Designing a nanobody against pyridoxamine 5'-phosphate oxidase

The target was pyridoxamine 5'-phosphate oxidase from Streptomyces: MTETEADPHTEPAPPRGGPERKRHVLDRLAKEHDAWVATASSDGEPCLVPLSFVWDRGTLLMCTRRTNPTALNLTPGGPAVVTLDATRDVVHIEGTAVLEEGSGLDPASADAFAAALGWDPRDRKSWVYLRVTPHTVKSWREVNELAGRELMREGNWLV

The starting nanobody, numbered sequentially along its chain, was: DVQLVESGGGLVQPGGSLRLSCAASGFTFSSYPMGWFRQAPGKEREFIGAISSSGGSTYYAISERGRFTISRDNSKNTLYLQMNSLRPEDTAVYYCAATRLALEMGGDIEIYAYWGQGTLVTVSS

Predicted structure:
Amino acid sequence: MTETEADPHTEPAPPRGGPERKRHVLDRLAKEHDAWVATASSDGEPCLVPLSFVWDRGTLLMCTRRTNPTALNLTPGGPAVVTLDATRDVVHIEGTAVLEEGSGLDPASADAFAAALGWDPRDRKSWVYLRVTPHTVKSWREVNELAGRELMREGNWLV
Amino acid sequence: DVQLVESGGGLVQPGGSLRLSCAASGFTFSSYPMGWFRQAPGKEREFIGAISSSGGSTYYAISERGRFTISRDNSKNTLYLQMNSLRPEDTAVYYCAATRLALEMGGDIEIYAYWGQGTLVTVSS
Repeated sequence: MTETEADPHTEPAPPRGGPERKRHVLDRLAKEHDAWVATASSDGEPCLVPLSFVWDRGTLLMCTRRTNPTALNLTPGGPAVVTLDATRDVVHIEGTAVLEEGSGLDPASADAFAAALGWDPRDRKSWVYLRVTPHTVKSWREVNELAGRELMREGNWLV
Repeated sequence: DVQLVESGGGLVQPGGSLRLSCAASGFTFSSYPMGWFRQAPGKEREFIGAISSSGGSTYYAISERGRFTISRDNSKNTLYLQMNSLRPEDTAVYYCAATRLALEMGGDIEIYAYWGQGTLVTVSS
């Protein structure tokens, strides 16, 4: 257990202010394309899976097979929780998710998805898009950032 | 221009071993999960296994677990498949493939955007 990454004598960096955290969150959403997505069945059975996404006009656009539990849980739409990687650089998003057909999706959104991921599901019958519209966003790194971690409430940025 | 080129196929006796290589170019190899597939004559292309972009996680079809090992060397842009205890039913064309998607379910052939041309493995006395 010697030489673990945790050093009890190392002080965390000073906490980031709200505007800085928002900028970092938006930068990560623009550059990263993988996230963990939680949904639940109508009976409350949880499902947590990794999905690829693009940040598209303030929402997360993803895709999955129609038969996967994530898609079944969102038929009809409902709540979803999305987290980016890294438990020490947390981006936690709560939102409302809906399924969207490729035929009904704005072509600019479908083009952005295909360009970012090098793969295009819009004409694949077994696949469906999933759009998460955020209503709550939290971000923090160390425990000294727990205060002020809420950056969005009820769909509105607080900063 | 994306290219995946498999090599290392050939004729091997039952019980033998082979190591296949897949050389990648034209994309940032270390950002892509990779998979191995095979197609026996007259059969559909079949998932063998996949490996995460870092090489930290591997996933195998249940039928192949224990005999085949997938690895990668991101410094050489190369994916490997080590095959041991080969049997005549392993005779197939072997393909490497790449995806940028986070794999929700390993083995979904439709998520793989780039494919090699394949290398033939024949297991015969």

Every structure and every effect on binding described here came from computation, and none was measured.

1. The first design combined Ala102→Ile, Glu104→Leu, Asp108→Ile and Ala113→Ser, all in the nanobody's CDR3 loop, and the modelled interaction got weaker. In the starting binder, Ala102 rested against the target's Pro50 and Leu51 and made a backbone hydrogen bond to its Ser52. Binder Glu104 lay against target Val49, binder Asp108 formed a salt bridge with target Arg65 and touched target Trp127, and binder Ala113 only grazed target Gly118. The mutant could not be placed reliably on the target. Losing the charge at 108 was a plausible cause, but the four mutations could not be judged separately. The starting nanobody remained the incumbent, the best design so far and the parent of the next.

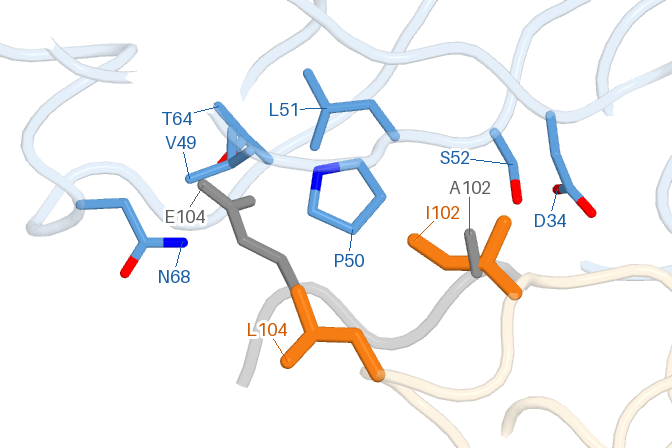
Ala102→Ile and Glu104→Leu are shown with old side chains in gray, new ones in orange, and target residues including Val49, Pro50, Leu51 and Ser52 in blue. In every panel, a dashed line is a polar contact in that particular model; a bond that most other predictions lack is treated as absent in the text.

2. With Glu110→Gln alone, the modelled interface deteriorated. This CDR3 glutamate had formed a salt bridge with the target's Arg65, a hydrogen bond with its Trp127 and a backbone hydrogen bond with its Trp119. Glutamine is nearly the same size and can still hydrogen bond, yet it gave no dependable binding arrangement. That pointed to the negative charge as the property that mattered.

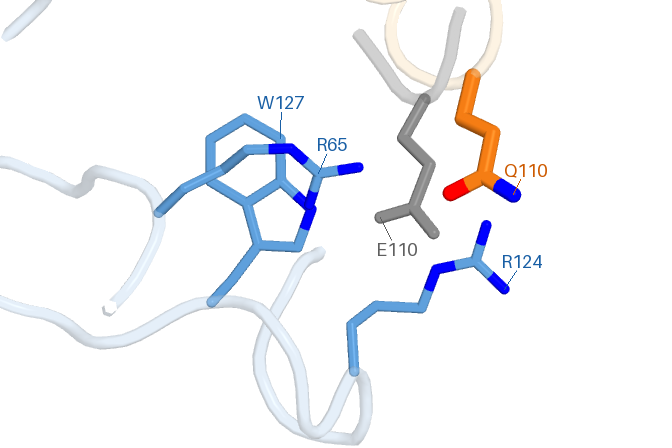
Glu110→Gln is shown beside the target's Arg65, Arg124 and Trp127.

3. Glu110→Leu also made the modelled interaction weaker than that of the starting nanobody. Leucine can in principle lie against a tryptophan, but its side chain can neither pair with target Arg65 nor hydrogen bond to target Trp127. No convincing complex emerged, which suggested that hydrophobic contact was a poor substitute for those polar links.

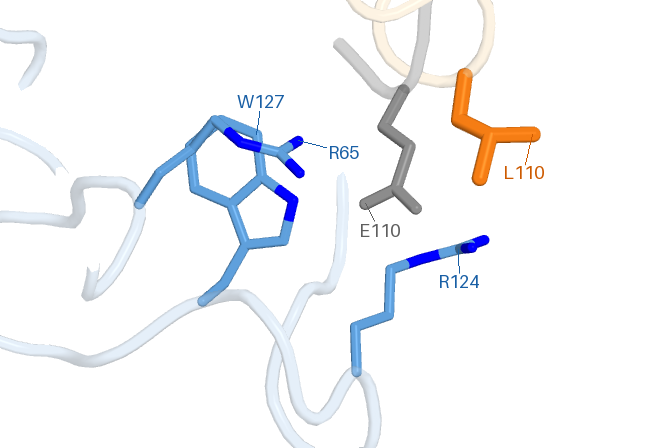
Glu110→Leu appears with target residues Arg65, Arg124 and Trp127.

4. The next design carried Ala102→Val, and the modelled interface improved. Like alanine, valine touched the target's Pro50 and kept the backbone hydrogen bond to its Ser52, but it now reached target Asp34, while the contact with target Leu51 dropped away. Next door, binder Leu101 gained a contact with target Leu117. Valine is slightly larger and favors an extended backbone, so it probably filled the space beside the target's strands better while supporting the hydrogen bond. This design became the incumbent.

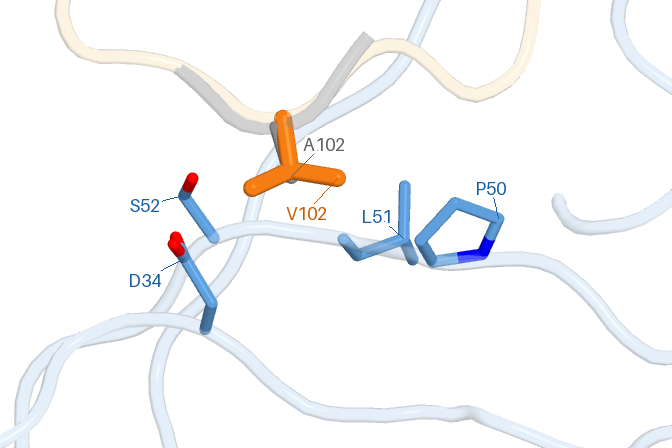
Ala102→Val is shown among the target's Asp34, Pro50, Leu51 and Ser52.

5. Ser53→Pro in CDR2 came together with Val102→Ala, Met105→Gly and Glu110→Ser in CDR3, and the modelled interaction became far weaker. In the incumbent, Ser53 had no lasting contact with the target, and Met105 only brushed the target's Asn68. The other mutations undid the valine gain and removed binder Glu110, which by now paired with target Arg124 as well as Arg65. Those were the likelier causes, although without a trustworthy model of the complex, effects of proline and glycine on loop shape could not be excluded.

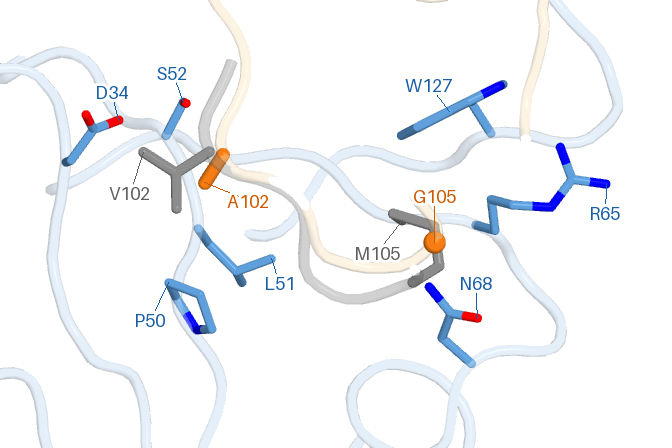
Val102→Ala and Met105→Gly are drawn with target residues including Asp34, Pro50, Ser52 and Asn68.

6. Glu110→Tyr caused the modelled interface to deteriorate sharply. Tyrosine offers a hydroxyl group and a ring that can stack against arginine, but it is neutral and much bulkier than glutamate. The nanobody found no well-defined position, so these features apparently could not replace the salt bridges to the target's Arg65 and Arg124.

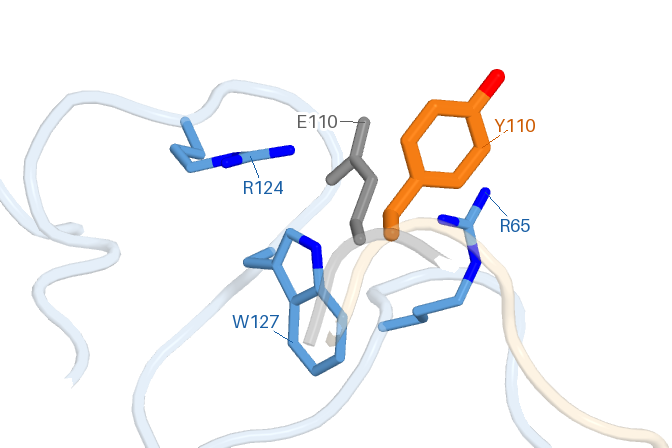
Glu110→Tyr is shown next to Arg65, Arg124 and Trp127 of the target.

7. A design with Arg100→Asn, Val102→Lys, Leu103→Ser and Ile111→Asp gave a much weaker modelled interaction. In the incumbent's CDR3, Arg100 lay against target Leu117, Val102 against target Asp34 and Pro50, and Ile111 against target Trp119 and Trp127, while Leu103 hardly reached target Pro50. The new side chains were all polar or charged, and their contacts could not be assigned with confidence. A loss of nonpolar packing was a reasonable explanation, since holding a charge against tryptophan rings or proline can mean stripping away its water with little in return.

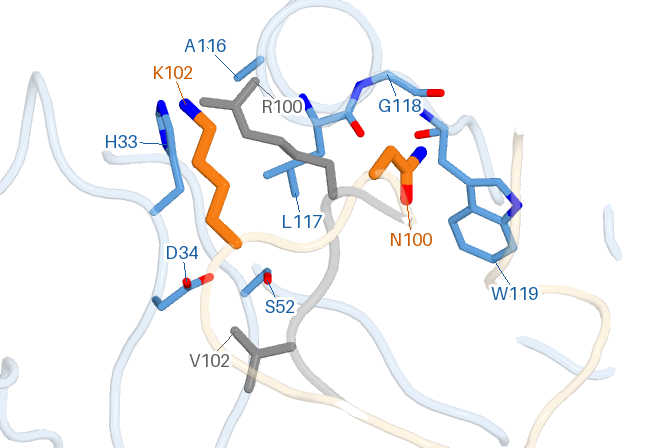
Arg100→Asn and Val102→Lys are shown with the variant laid onto the incumbent's pose, near target residues including Asp34, Ser52, Ala116 and Leu117.

8. The modelled interaction also got far weaker with Glu110→His. Histidine can donate and accept hydrogen bonds, but it is ordinarily neutral or positive, a poor match for the target's Arg65 and Arg124. The prediction settled on no reliable complex. As with glutamine, polarity alone seemed insufficient here.

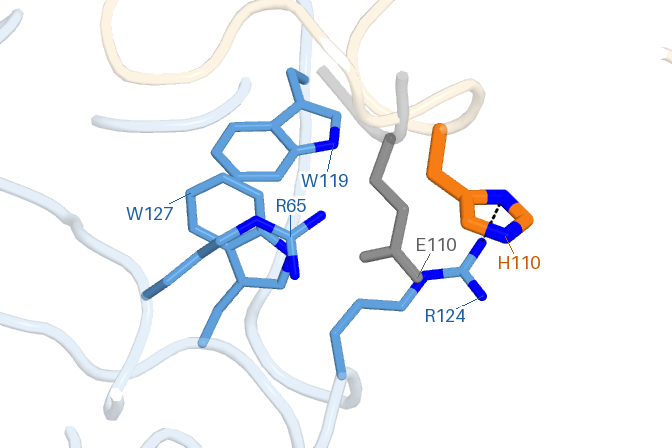
Glu110→His appears alongside the target's Arg65, Trp119, Arg124 and Trp127.

9. Glu110→Trp came next, and the modelled interface deteriorated severely. A large aromatic ring might seem a natural neighbor for the target's Trp119 and Trp127, but it came at the cost of the glutamate's charge pairing, and the binding geometry became uncertain. Crowding may have contributed, although the losses with smaller side chains argued that size was not the whole explanation.

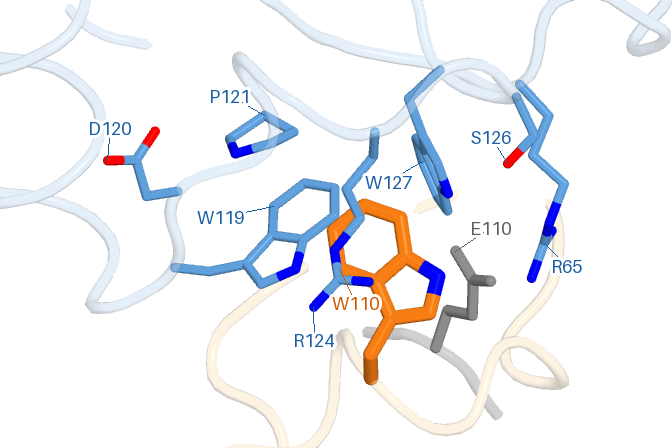
Glu110→Trp is drawn with target residues including Arg65, Trp119, Arg124 and Trp127.

10. Glu110→Met likewise left the modelled interaction much weaker. Methionine is unbranched and flexible, so it should fit the glutamate's space more easily than a ring, yet it too yielded no credible placement. What all the replacements at binder position 110 shared was the lack of a negative charge beside the target's arginines. The Ala102→Val design, with its glutamate intact, stayed the incumbent.

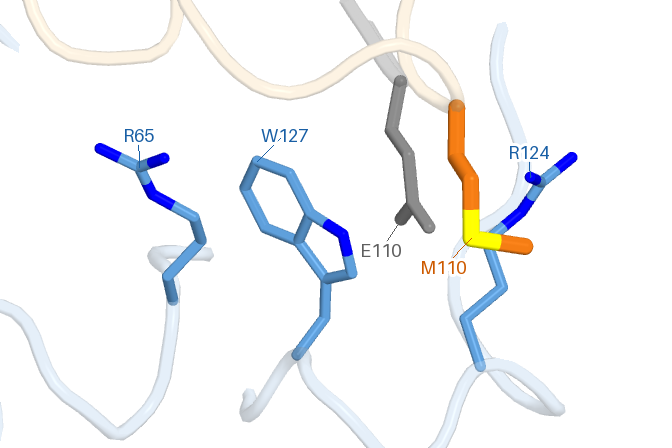
Glu110→Met is shown with the target's Arg65, Arg124 and Trp127.

11. Ala113→Pro, near the end of CDR3, made the modelled interaction stronger. Alanine had grazed the target's Gly118, and proline made similarly faint contact with Gly118 and the neighboring Trp119. Elsewhere, binder Glu104 lost a contact it had been making with target Asn68. These changes did not explain the gain. Proline restricts the backbone and may have steadied the loop in a suitable shape, but that was only an inference. The new incumbent carried both Val102 and Pro113.

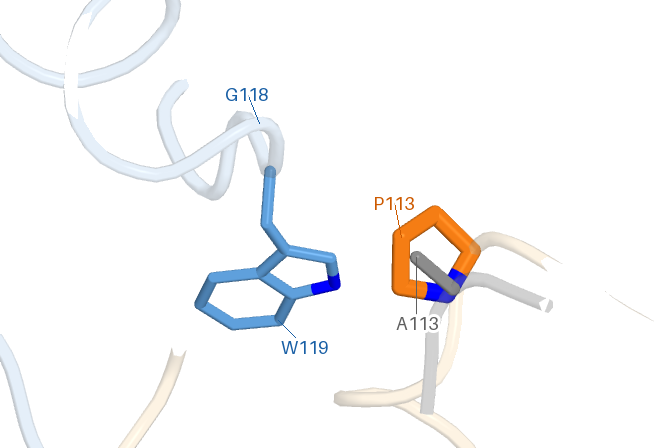
Ala113→Pro is shown beside target residues Gly118 and Trp119.

12. With Asp108→Pro, the modelled interface deteriorated greatly. The binder's aspartate had formed a salt bridge with target Arg65 and leaned on target Trp127, and after the mutation no clear binding mode remained. Proline both removed the charge and constrained the middle of CDR3. Either effect could have been responsible, so the case for an acidic residue was less complete here than at position 110.

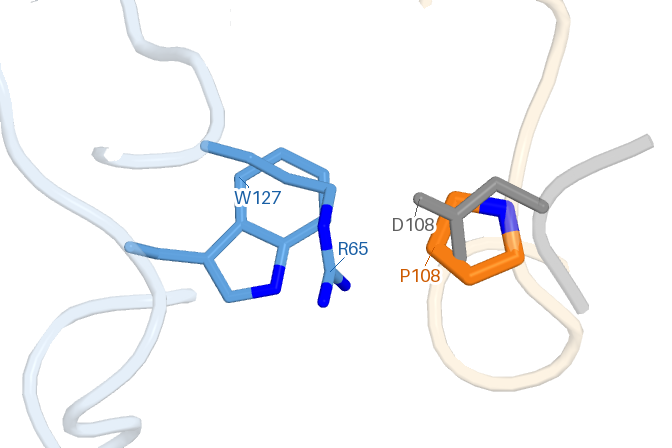
Asp108→Pro appears with the target's Arg65 and Trp127.

13. Val102→Ala, Met105→Gly, Glu110→Ser and Ile111→Ser together produced a far weaker modelled interaction. Every mutation shortened a binder side chain. In this incumbent, Val102 fitted against the target's Asp34, Pro50 and Leu51, Glu110 paired with its Arg65 and Arg124, and Ile111 lay against its Trp119 and Trp127; only Met105 had no regular partner. The mutant could not be positioned with any certainty, probably because packing and charge pairing were stripped away at once.

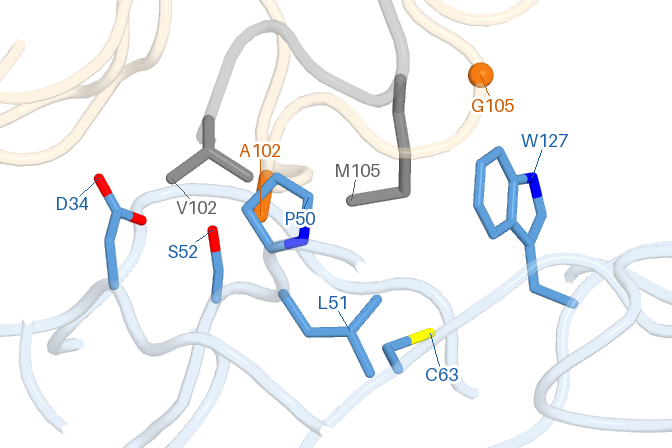
Val102→Ala and Met105→Gly are shown with target residues including Asp34, Pro50, Leu51 and Trp127.

14. The combination of Val102→Ile, Met105→Val, Asp108→Trp and Ile111→Leu made the modelled interface deteriorate steeply. Three mutations exchanged one nonpolar side chain for another, whereas tryptophan at 108 removed the salt bridge to target Arg65 and added considerable bulk. That made it the leading suspect, in line with the other designs lacking Asp108. Still, no reliable structure was available, and the altered shapes at binder positions 102 and 111 could also have spoiled a close fit.

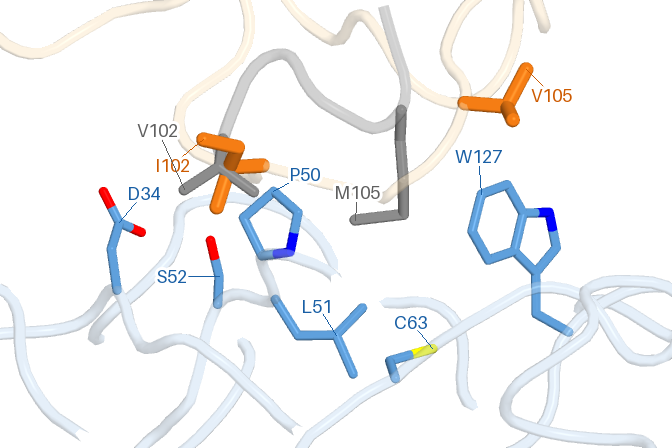
Val102→Ile and Met105→Val are drawn near target residues including Asp34, Pro50, Leu51 and Cys63.

15. For Val102→Ala, Leu103→Phe, Met105→Gly and Gly107→Tyr, the modelled interaction was again much weaker. Of these binder positions, only 102 had been in steady contact with the target, at its Asp34, Pro50, Leu51 and Ser52. Binder Asp108 and Glu110 were both retained, yet the complex was poorly defined, so those charges were evidently not enough. Besides giving up the valine's packing, the design added one glycine and removed another, which may have changed the shapes CDR3 could adopt. The incumbent was unchanged.

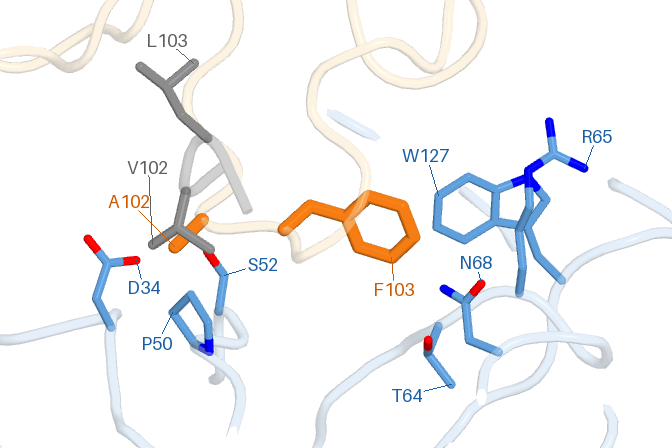
Val102→Ala and Leu103→Phe appear with target residues including Asp34, Pro50, Ser52 and Asn68.

16. Pro33→Thr in CDR1 and Ser53→Lys in CDR2 were joined by Glu104→Phe and Met105→Phe in CDR3, and the modelled interface improved. Where binder Glu104 had touched only target Val49, phenylalanine covered Val49, Pro50 and Leu51, a nonpolar stretch of strand well suited to an aromatic ring. Binder positions 105 and 53 had lacked steady partners; now Phe105 lay against the target's Leu51, Thr64 and Trp127, and Lys53 formed a salt bridge with its Asp34. Binder position 33 made no lasting contact before or after, and binder Asp108 lost its packing against target Trp127. Broader hydrophobic contact and the new charge pair plausibly outweighed that loss, though no single mutation could be credited. All four were kept.

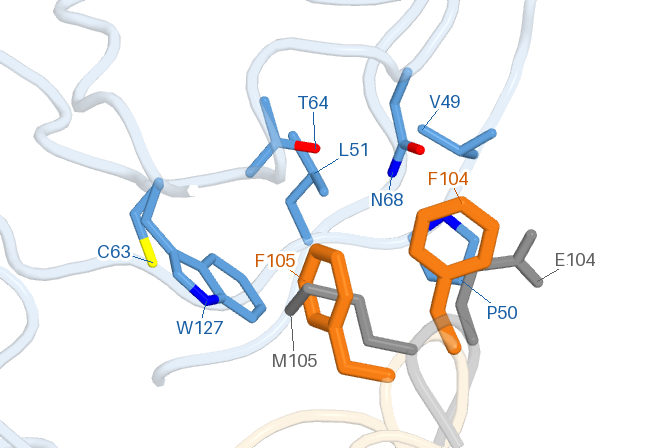
Glu104→Phe and Met105→Phe are shown with target residues including Val49, Pro50, Leu51, Thor64 and Trp127.

That last design was the best overall, carrying Pro33→Thr, Ser53→Lys, Ala102→Val, Glu104→Phe, Met105→Phe and Ala113→Pro. Its modelled interaction was far stronger than that of the starting nanobody, although the interface was predicted with only moderate confidence.

Its sequence was: DVQLVESGGGLVQPGGSLRLSCAASGFTFSSYTMGWFRQAPGKEREFIGAISKSGGSTYYAISERGRFTISRDNSKNTLYLQMNSLRPEDTAVYYCAATRLVLFFGGDIEIYPYWGQGTLVTVSS

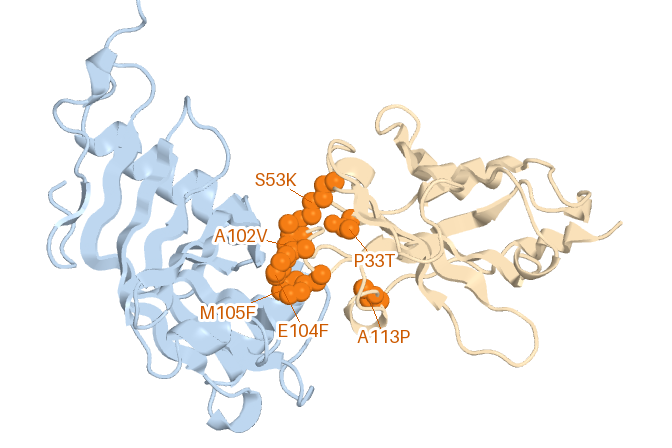
The whole final complex is shown with the target in pale blue, the binder in pale orange, and the side chains that differ from the start as orange spheres.

Taken together, the predictions favored a binder that met this target mainly through CDR3, with acidic side chains facing the target's arginines. The clearest preference was for glutamate at binder position 110, which paired with target Arg65 and Arg124 and hydrogen bonded to target Trp127 and, through the backbone, Trp119. Binder Asp108 also paired with target Arg65. Around these charges, binder Ile111 and Leu101 supplied nonpolar packing across the target's Leu117, Trp119 and Trp127, while binder Arg100 touched target Leu117 and hydrogen bonded to the backbone of target Ala116. None of these last three binder residues was mutated alone.

Along the target's strand from Val49 to Ser52, the predictions preferred valine to alanine at binder position 102, with its backbone hydrogen bond preserved. Phenylalanines at 104 and 105 and a lysine at 53, facing target Asp34, were favored as part of a group. Proline at binder position 113 helped on its own despite making little contact.

The predictions disfavored every replacement tried for Glu110, whether polar, aliphatic or aromatic, and every design lacking Asp108. They also disfavored combinations that shrank the side chains at 102 and 111 or made them charged, and those that put glycine at 105. The favored route kept the acidic pair in place and extended the nonpolar contact beside it.